# Nanobody replacements against an ASPIC/UnbV domain-containing protein

The target is an ASPIC/UnbV domain-containing protein from Coriobacteriia.

Target sequence: MTKDGERRGVHKMYVNVVLHVNDEGRIDPLAVIWPDGRTFRIDEVLYRGEPGQLQKGAKTSRFRIRFGRKETNLYLERRQGSPALGTPDVDRWWVNAIDNTPTKPSC

Starting nanobody (numbered sequentially, not by an antibody scheme): QLQLVESGGGLVQAGGSMRLSCAASGSISTDAMGWHRQAPGKQRELVAAIFGDDTFYDDSVKGRFTISRDNTKNTVYLQMNSLKVEDTAVYYCARLLTSSNRKAYWGQGTQVTVSS

Predicted structure:
Amino acid sequence: MTKDGERRGVHKMYVNVVLHVNDEGRIDPLAVIWPDGRTFRIDEVLYRGEPGQLQKGAKTSRFRIRFGRKETNLYLERRQGSPALGTPDVDRWWVNAIDNTPTKPSC
Amino acid sequence: QLQLVESGGGLVQAGGSMRLSCAASGSISTDAMGWHRQAPGKQRELVAAIFGDDTFYDDSVKGRFTISRDNTKNTVYLQMNSLKVEDTAVYYCARLLTSSNRKAYWGQGTQVTVSS
């Protein structure tokens, strides 16, 4: 996404994420595992946003992460469970991926 | 069910070195693995992790501790150098959670005691 009014194809790409859960239950992402199995360490979480509005059954939080000298967004999509039915929230993590550049998270 | 067994802990003098081992009952080659520690009266904290070709270290141990693994032996190591009294804790090997695998596995823990 580099030119006004023109956009390369981007798509939501679900990723696996290595997680640390502290004693207070906060989930901190440590690494992104790309679909081809490569792992990208998160050197720092710069920002943790509040969950956004419900869209299509899910709320999304944005994490601003640094890996090396680059920053990018990592998104947590949480589909709300039903406390009445005893079903838990379902979490999926995704990044924006630029079509035809699969070798690391897009910035 | 994955089982993790730590070994290598004990008593060591400040400035010394110690290597912890964590033997896994099955393949861990595609897992994220970590070492945590818990000192008396403190919360358990992640000390080091290994995932793919990458590592993570808590700031308190960078430059002194090295995590590694031998996938042919299903074993994770923690080499601890320049040990300080503050490193005294029970050390736990763990398979870390991922968003695709929500079941963590923990070892029984091994005591490391650093005397001055």
């Amino acid at each position: 996404m580099t030119k006004d009014g023109e956009r390369r194809g981007v798509h939501k790409m679900y990723v696996n994420v290595v997680l640390h859960v502290n004693d207070e239950g906060r989930i901190d992402p440590l690494a992104v595992i790309w679909p081809d199995g490569r792992t990208f360490r998160i050197d720092e979480v710069l920002y943790r946003g509040e969950p956004g509005q419900l869209q299509k059954g899910a709320k999304t939080s944005r994490f601003r992460i640094r890996f090396g000298r680059k920053e990018t967004n990592l998104y947590l999509e949480r589909r709300q469970g039903s406390p009445a039915l005893g079903t838990p929230d379902v979490d999926r993590w995704w990044v924006n991926a630029i079509d035809n550049t699969p070798t690391k998270p897009s910035c | 069910q994955l089982q993790l067994v730590e070994s290598g802990g004990g008593l060591v003098q400040a400035g010394g070195s110690m290597r912890l081992s964590c033997a896994a009952s099955g393949s861990i080659s595609t897992d994220a693995m970590g070492w945590h520690r818990q000192a008396p009266g403190k919360q358990r904290e992640l000390v080091a992790a290994i995932f793919g070709d990458d590592t993570f270290y808590d700031d308190s141990v960078k430059g002194r501790f090295t995590i590694s693994r031998d996938n042919t032996k299903n074993t994770v190591y923690l080499q601890m150098n320049s040990l300080k009294v503050e490193d005294t804790a029970v050390y736990y090997c763990a398979r870390l959670l991922t968003s695709s695998n929500r079941k963590a596995y923990w070892g029984q823990g091994t005591q490391v005691t650093v005397s001055s």

All structures and outcomes here are computed predictions, and none has been checked at the bench.

## Design 1: p.Asp54Arg and p.Thr98Ile

The starting nanobody is our working design, and it receives p.Asp54Arg in CDR2 and p.Thr98Ile in CDR3. Asp54 lies against target Arg41, and Thr98 against target Val18.

The pair comes out far behind in the prediction and is dropped. The nanobody can no longer be placed reliably, so there are no new contacts to read. Arginine may be repelled by target Arg41, or the threonine hydroxyl may be missed, but we cannot separate the two.

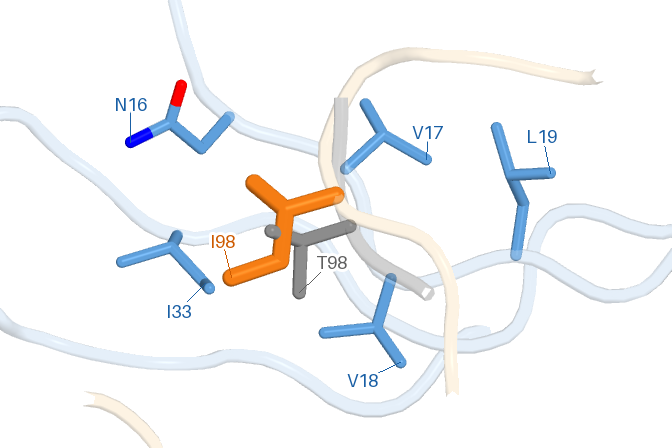
The p.Thr98Ile site near target Asn16, Val17 and Val18, with the old side chain gray, the new one orange and target residues blue. Throughout, dashed lines are the polar contacts of just the one model drawn; the description keeps to bonds found in a majority of the models.

## Design 2: p.Phe51Ile and p.Asp54Asn

Both p.Phe51Ile and p.Asp54Asn fall in CDR2. The Phe51 ring touches target Val18, Ala31, Thr39 and Arg41, sharing that last contact with Asp54.

Predicted binding is essentially unchanged, and the working design stays. Ile51 reaches only Val18 and Thr39, while Asn54 remains against Arg41 and hydrogen-bonds to the Thr39 backbone. The new bond may offset the lost packing, or neither may matter much.

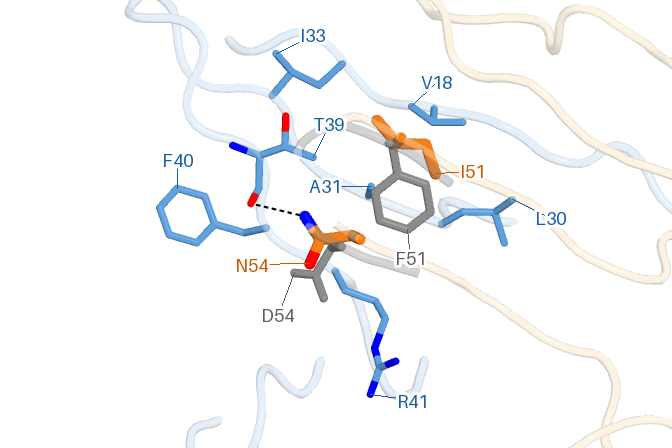
Replacements p.Phe51Ile and p.Asp54Asn with target Val18, Ala31, Thr39 and Arg41.

## Design 3: p.Asp54Tyr and p.Ser99Tyr

Here p.Asp54Tyr, next to target Arg41, comes with p.Ser99Tyr in CDR3. Ser99 uses both backbone and hydroxyl to hydrogen-bond with target Asn16 and the main chain of target Val17, and it rests against target Trp93.

This design underperforms badly in silico and is set aside. No dependable complex emerges. A tyrosine ring probably cannot fit where the serine sits, although the replacement at position 54 could also contribute.

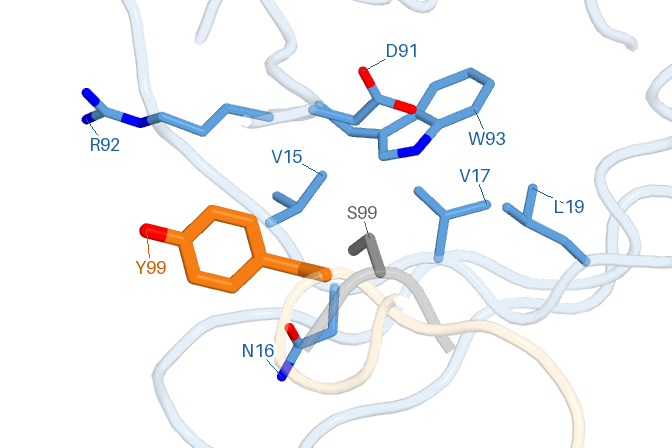
The p.Ser99Tyr site among target Asn16, Val17, Asp91 and Trp93.

## Design 4: p.Ser99Leu

With p.Ser99Leu, the only change is to the serine that bonds to target Asn16 and Val17 beside Trp93.

The predicted effect is strongly negative, so Ser99 stays. This replacement alone is enough to leave the binding mode unresolved. Leucine has no hydroxyl, and its bulk may push the loop too far out to make its backbone hydrogen bonds.

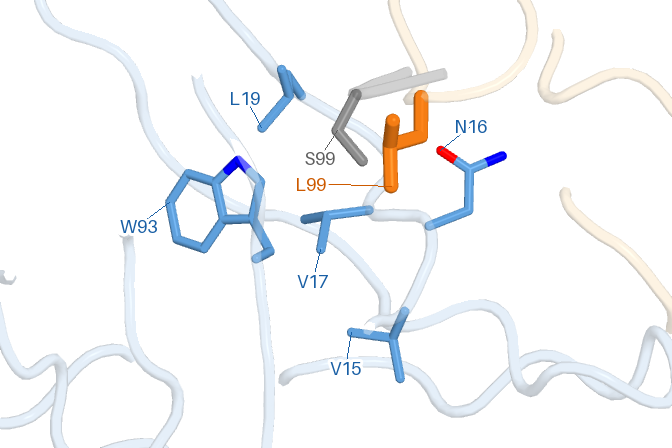
The p.Ser99Leu variant laid onto the working design's pose, with target Asn16, Val17 and Trp93.

## Design 5: p.Ala32Val

In CDR1, p.Ala32Val enlarges an alanine that touches target Val18.

The replacement is predicted to be harmful and is not kept. Val32 still meets Val18, but binder Leu96 loses its contact with that residue, and binder Phe51 comes away from target Arg41. Several side chains share Val18, and the extra methyl groups likely displace the others.

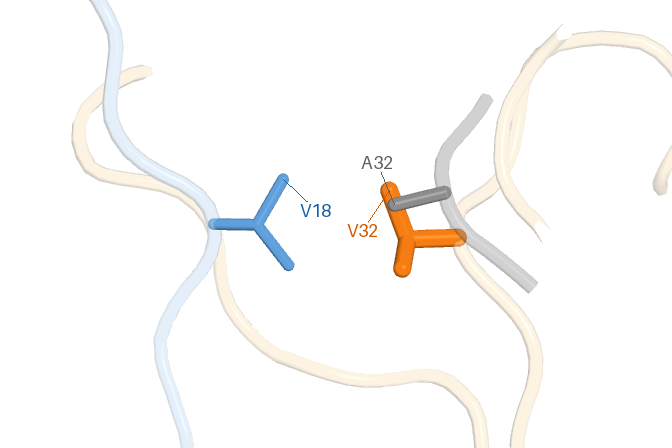
Replacement p.Ala32Val beside target Val18.

## Design 6: p.Asp54Leu and p.Ala104Ser

This design combines p.Asp54Leu, at the contact with target Arg41, and p.Ala104Ser, at a CDR3 position with no consistent target contact.

Predicted binding is improved, and both replacements enter the working design. Leu54 spreads across target Thr39, Phe40 and Arg41, while Ser104 stays off the interface. Elsewhere, framework Gln43 gains a hydrogen bond to target Glu24, and binder Phe51 loses touch with Arg41.

Leucine is the more plausible contributor, though it is not tested alone. The threonine methyl and the aliphatic stem of arginine offer nonpolar surface, so the best neighbor for an arginine need not be an acid.

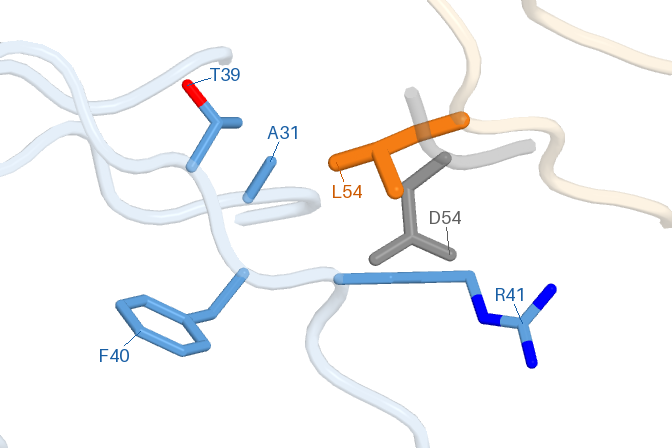
The p.Asp54Leu site with target Ala31, Thr39, Phe40 and Arg41.

## Design 7: p.Arg102Pro

In CDR3, p.Arg102Pro replaces an arginine that forms a salt bridge with target Asp91.

The change is predicted to be harmless but offers no gain, so Arg102 remains. Pro102 makes no lasting contact with the target. The bridge seems to be worth little, as is common for ion pairs that compete with water.

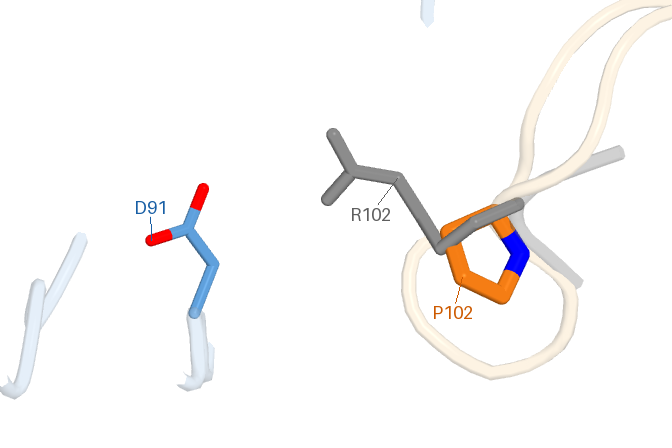
Replacement p.Arg102Pro and target Asp91.

## Design 8: p.Phe51Leu

Next comes p.Phe51Leu in CDR2, where the ring now leans on target Val18.

The prediction puts the two designs about level, and phenylalanine is retained. Leu51 touches target Ile33 and Thr39 instead. Binder Phe56 picks up target Arg41, while framework Leu46 loses target Leu30. Together with the isoleucine in design 2, this suggests a patch that accepts several hydrophobic shapes.

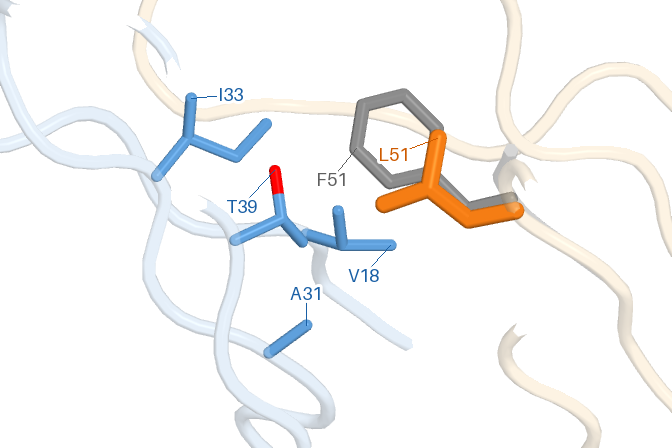
The p.Phe51Leu site with target Val18, Ala31, Ile33 and Thr39.

## Design 9: p.Ser99Trp

Replacement p.Ser99Trp puts an indole where the CDR3 serine contacts target Asn16, Val17 and Trp93.

Predicted binding is sharply reduced, and the design is discarded. With no trustworthy docking, there is no sign that the two tryptophans stack. As with leucine, added size and the missing hydroxyl are the likely causes.

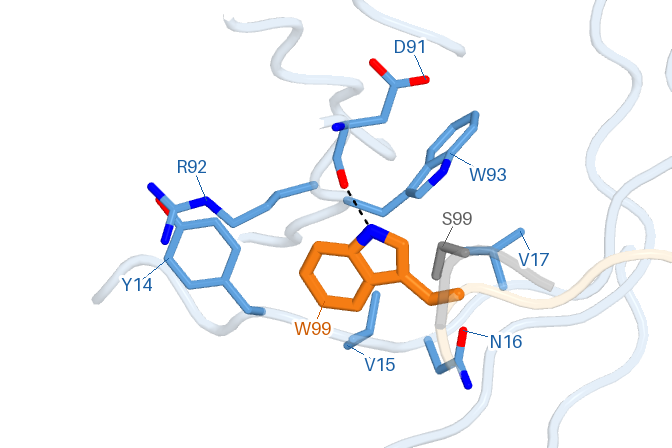
Replacement p.Ser99Trp among target Tyr14, Asn16, Val17 and Trp93.

## Design 10: p.Ser99Leu

Now p.Ser99Leu returns on a background carrying Leu54 and Ser104. The serine's target partners are still Asn16, Val17 and Trp93.

It again falls far behind in the prediction and is not adopted. The nanobody has no well-defined position on the target, so the gain from design 6 apparently cannot make up for losing this serine.

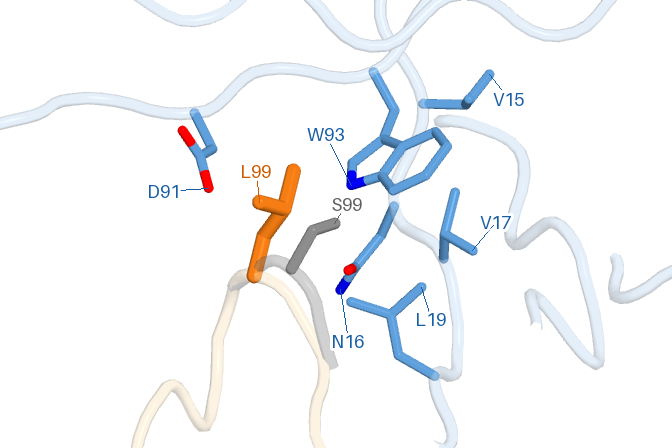
The p.Ser99Leu site with target Asn16, Val17, Leu19 and Trp93.

## Design 11: p.Ser99Pro

A compact ring is introduced by p.Ser99Pro, at the same serine that lies against target Trp93 and bonds to Asn16 and Val17.

This is predicted to be very harmful, and the working design stands. The complex is too uncertain to interpret. Proline lacks both the hydroxyl and the backbone NH, and it restricts the loop's shape. Every replacement tried here removes the small side-chain hydrogen-bond partner, which suggests that size is only part of the requirement.

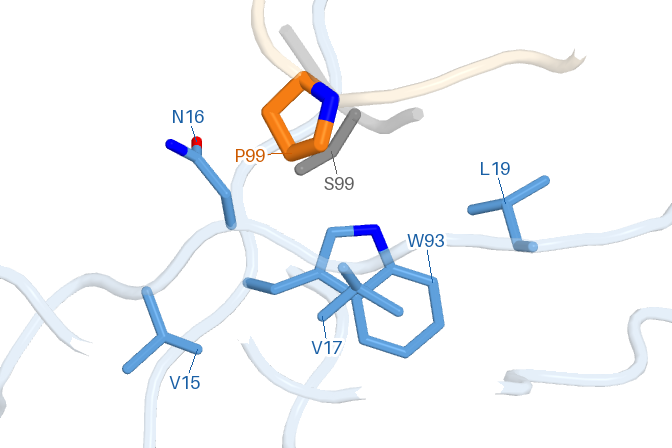
Replacement p.Ser99Pro near target Val15, Asn16, Val17 and Trp93.

## Design 12: p.Leu96Gln

In CDR3, p.Leu96Gln puts a polar side chain in place of a leucine that touches target Val18.

The predicted effect is neutral, so Leu96 is kept. Gln96 hydrogen-bonds to the backbone of target Leu19, and binder Phe56 gains contact with target Arg41. This looks like an even trade of hydrophobic packing for a polar bond.

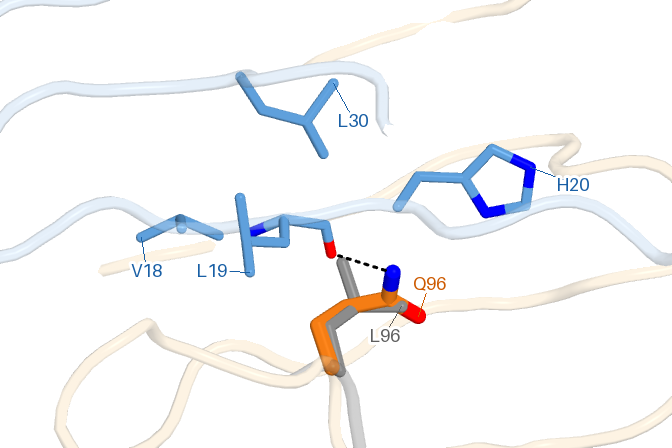
The p.Leu96Gln site with target Val18, Leu19, His20 and Leu30.

## Design 13: p.Leu97Ile

Replacement p.Leu97Ile moves the side-chain branch of a CDR3 residue whose contact is a main-chain hydrogen bond with target Leu19.

It outperforms the working design in silico and takes its place. Ile97 keeps that bond and adds side-chain packing against Leu19. Beta-branched residues also favor an extended backbone, which may help CDR3 lie along this target strand.

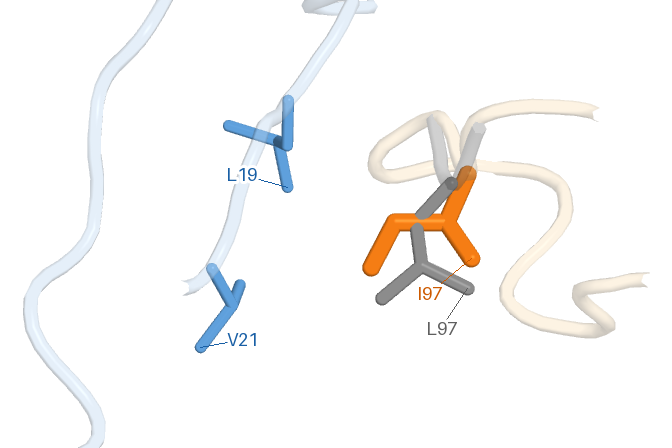
Replacement p.Leu97Ile beside target Leu19 and Val21.

## Design 14: p.Leu54His and p.Ser100Asn

Here p.Leu54His in CDR2 is paired with p.Ser100Asn in CDR3. Leu54 currently covers target Thr39 and Arg41, and Ser100 bonds to target Asn16 through both backbone and side chain.

Predicted binding hardly moves, and neither replacement is carried forward. His54 touches Thr39 and hydrogen-bonds to its backbone. Asn100 keeps the backbone bond to Asn16, but its side chain only rests there. Binder Phe51 shifts from target Val18 and Ile33 to Ala31 and Arg41, and binder Phe56 leaves target Leu30. Gains and losses may simply cancel.

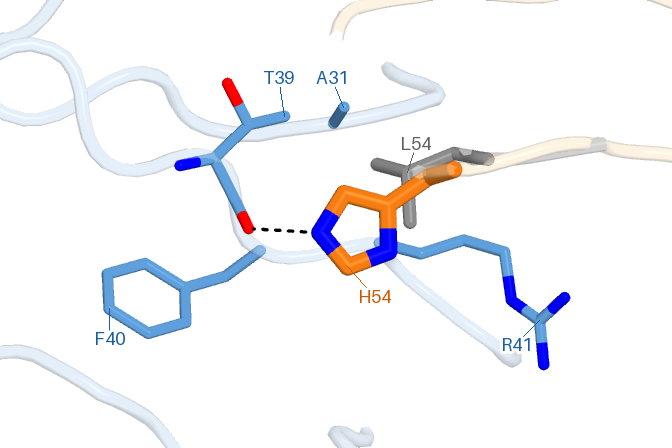
The p.Leu54His site with target Ala31, Thr39, Phe40 and Arg41.

## Design 15: p.Asn101Asp

With p.Asn101Asp, a negative charge arrives at a CDR3 position that has no persistent contact with the target.

The design comes out ahead in the prediction and becomes the working design. Asp101 does not engage the target either, so the contacts do not explain the gain. An effect on loop shape or overall charge is only a guess.

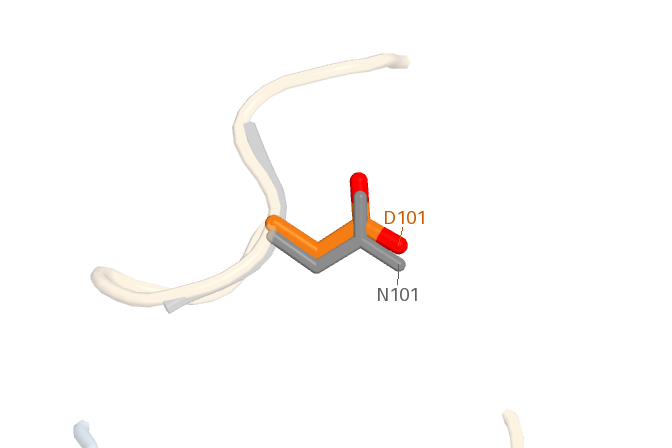
Replacement p.Asn101Asp, with no target residue close enough to draw.

## Design 16: p.Leu96Pro

Replacement p.Leu96Pro alters the CDR3 leucine that sits against target Val18, just before binder Ile97.

The predicted effect is large and negative, and leucine stays. No reliable arrangement of the two proteins is found. Since glutamine is tolerated here, lost packing is unlikely to be the whole reason. Proline more probably distorts the backbone as it enters the stretch that pairs with the target.

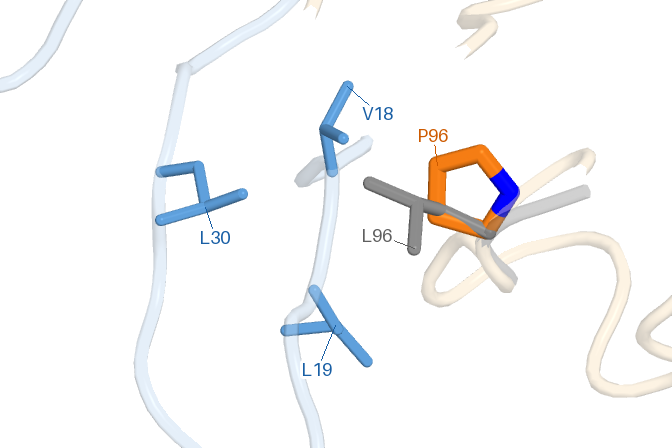
The p.Leu96Pro site with target Val18, Leu19 and Leu30.

## The best design and what the target wants

Design 15 is the best overall, and it comes out far ahead of the starting nanobody in the prediction. It carries p.Asp54Leu, p.Leu97Ile, p.Asn101Asp and p.Ala104Ser, and its interface is modelled with confidence.

Final sequence: QLQLVESGGGLVQAGGSMRLSCAASGSISTDAMGWHRQAPGKQRELVAAIFGDLTFYDDSVKGRFTISRDNTKNTVYLQMNSLKVEDTAVYYCARLITSSDRKSYWGQGTQVTVSS

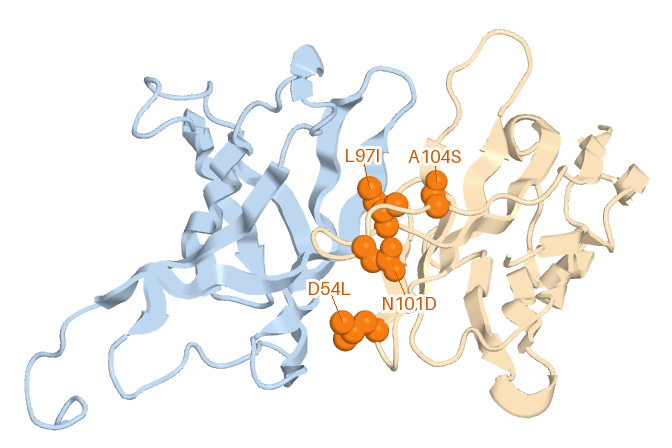
The whole final complex, with the target pale blue, the binder pale orange and side chains that differ from the start as orange spheres.

Above all, the predictions favor a CDR3 whose residues 96 to 100 run along the target strand from Asn16 to Leu19, held by backbone hydrogen bonds. They favor serine at 99 over every alternative tried, and isoleucine over leucine at 97. Position 96 accepts leucine or glutamine. Binder Thr98 ends up bonded to target Asn16 and touching Val17 and Val18, so it seems worth keeping, although it is never changed alone. Aspartate at 101 is preferred without any steady contact.

Beside that strand, the predictions favor a small residue at binder position 32 and a hydrophobic one at 51, over target Val18, Ile33 and Thr39. At 54, leucine or histidine appears to suit the surface around target Thr39, though the evidence comes from paired replacements. Binder Gln43, Arg44, Leu46, Thr55 and Phe56 complete the interface but are untested, and the salt bridge from Arg102 looks dispensable.

The changes to avoid, as modelled, are bulky side chains at 99, proline at 96 or 99, and extra volume at 32 that crowds target Val18.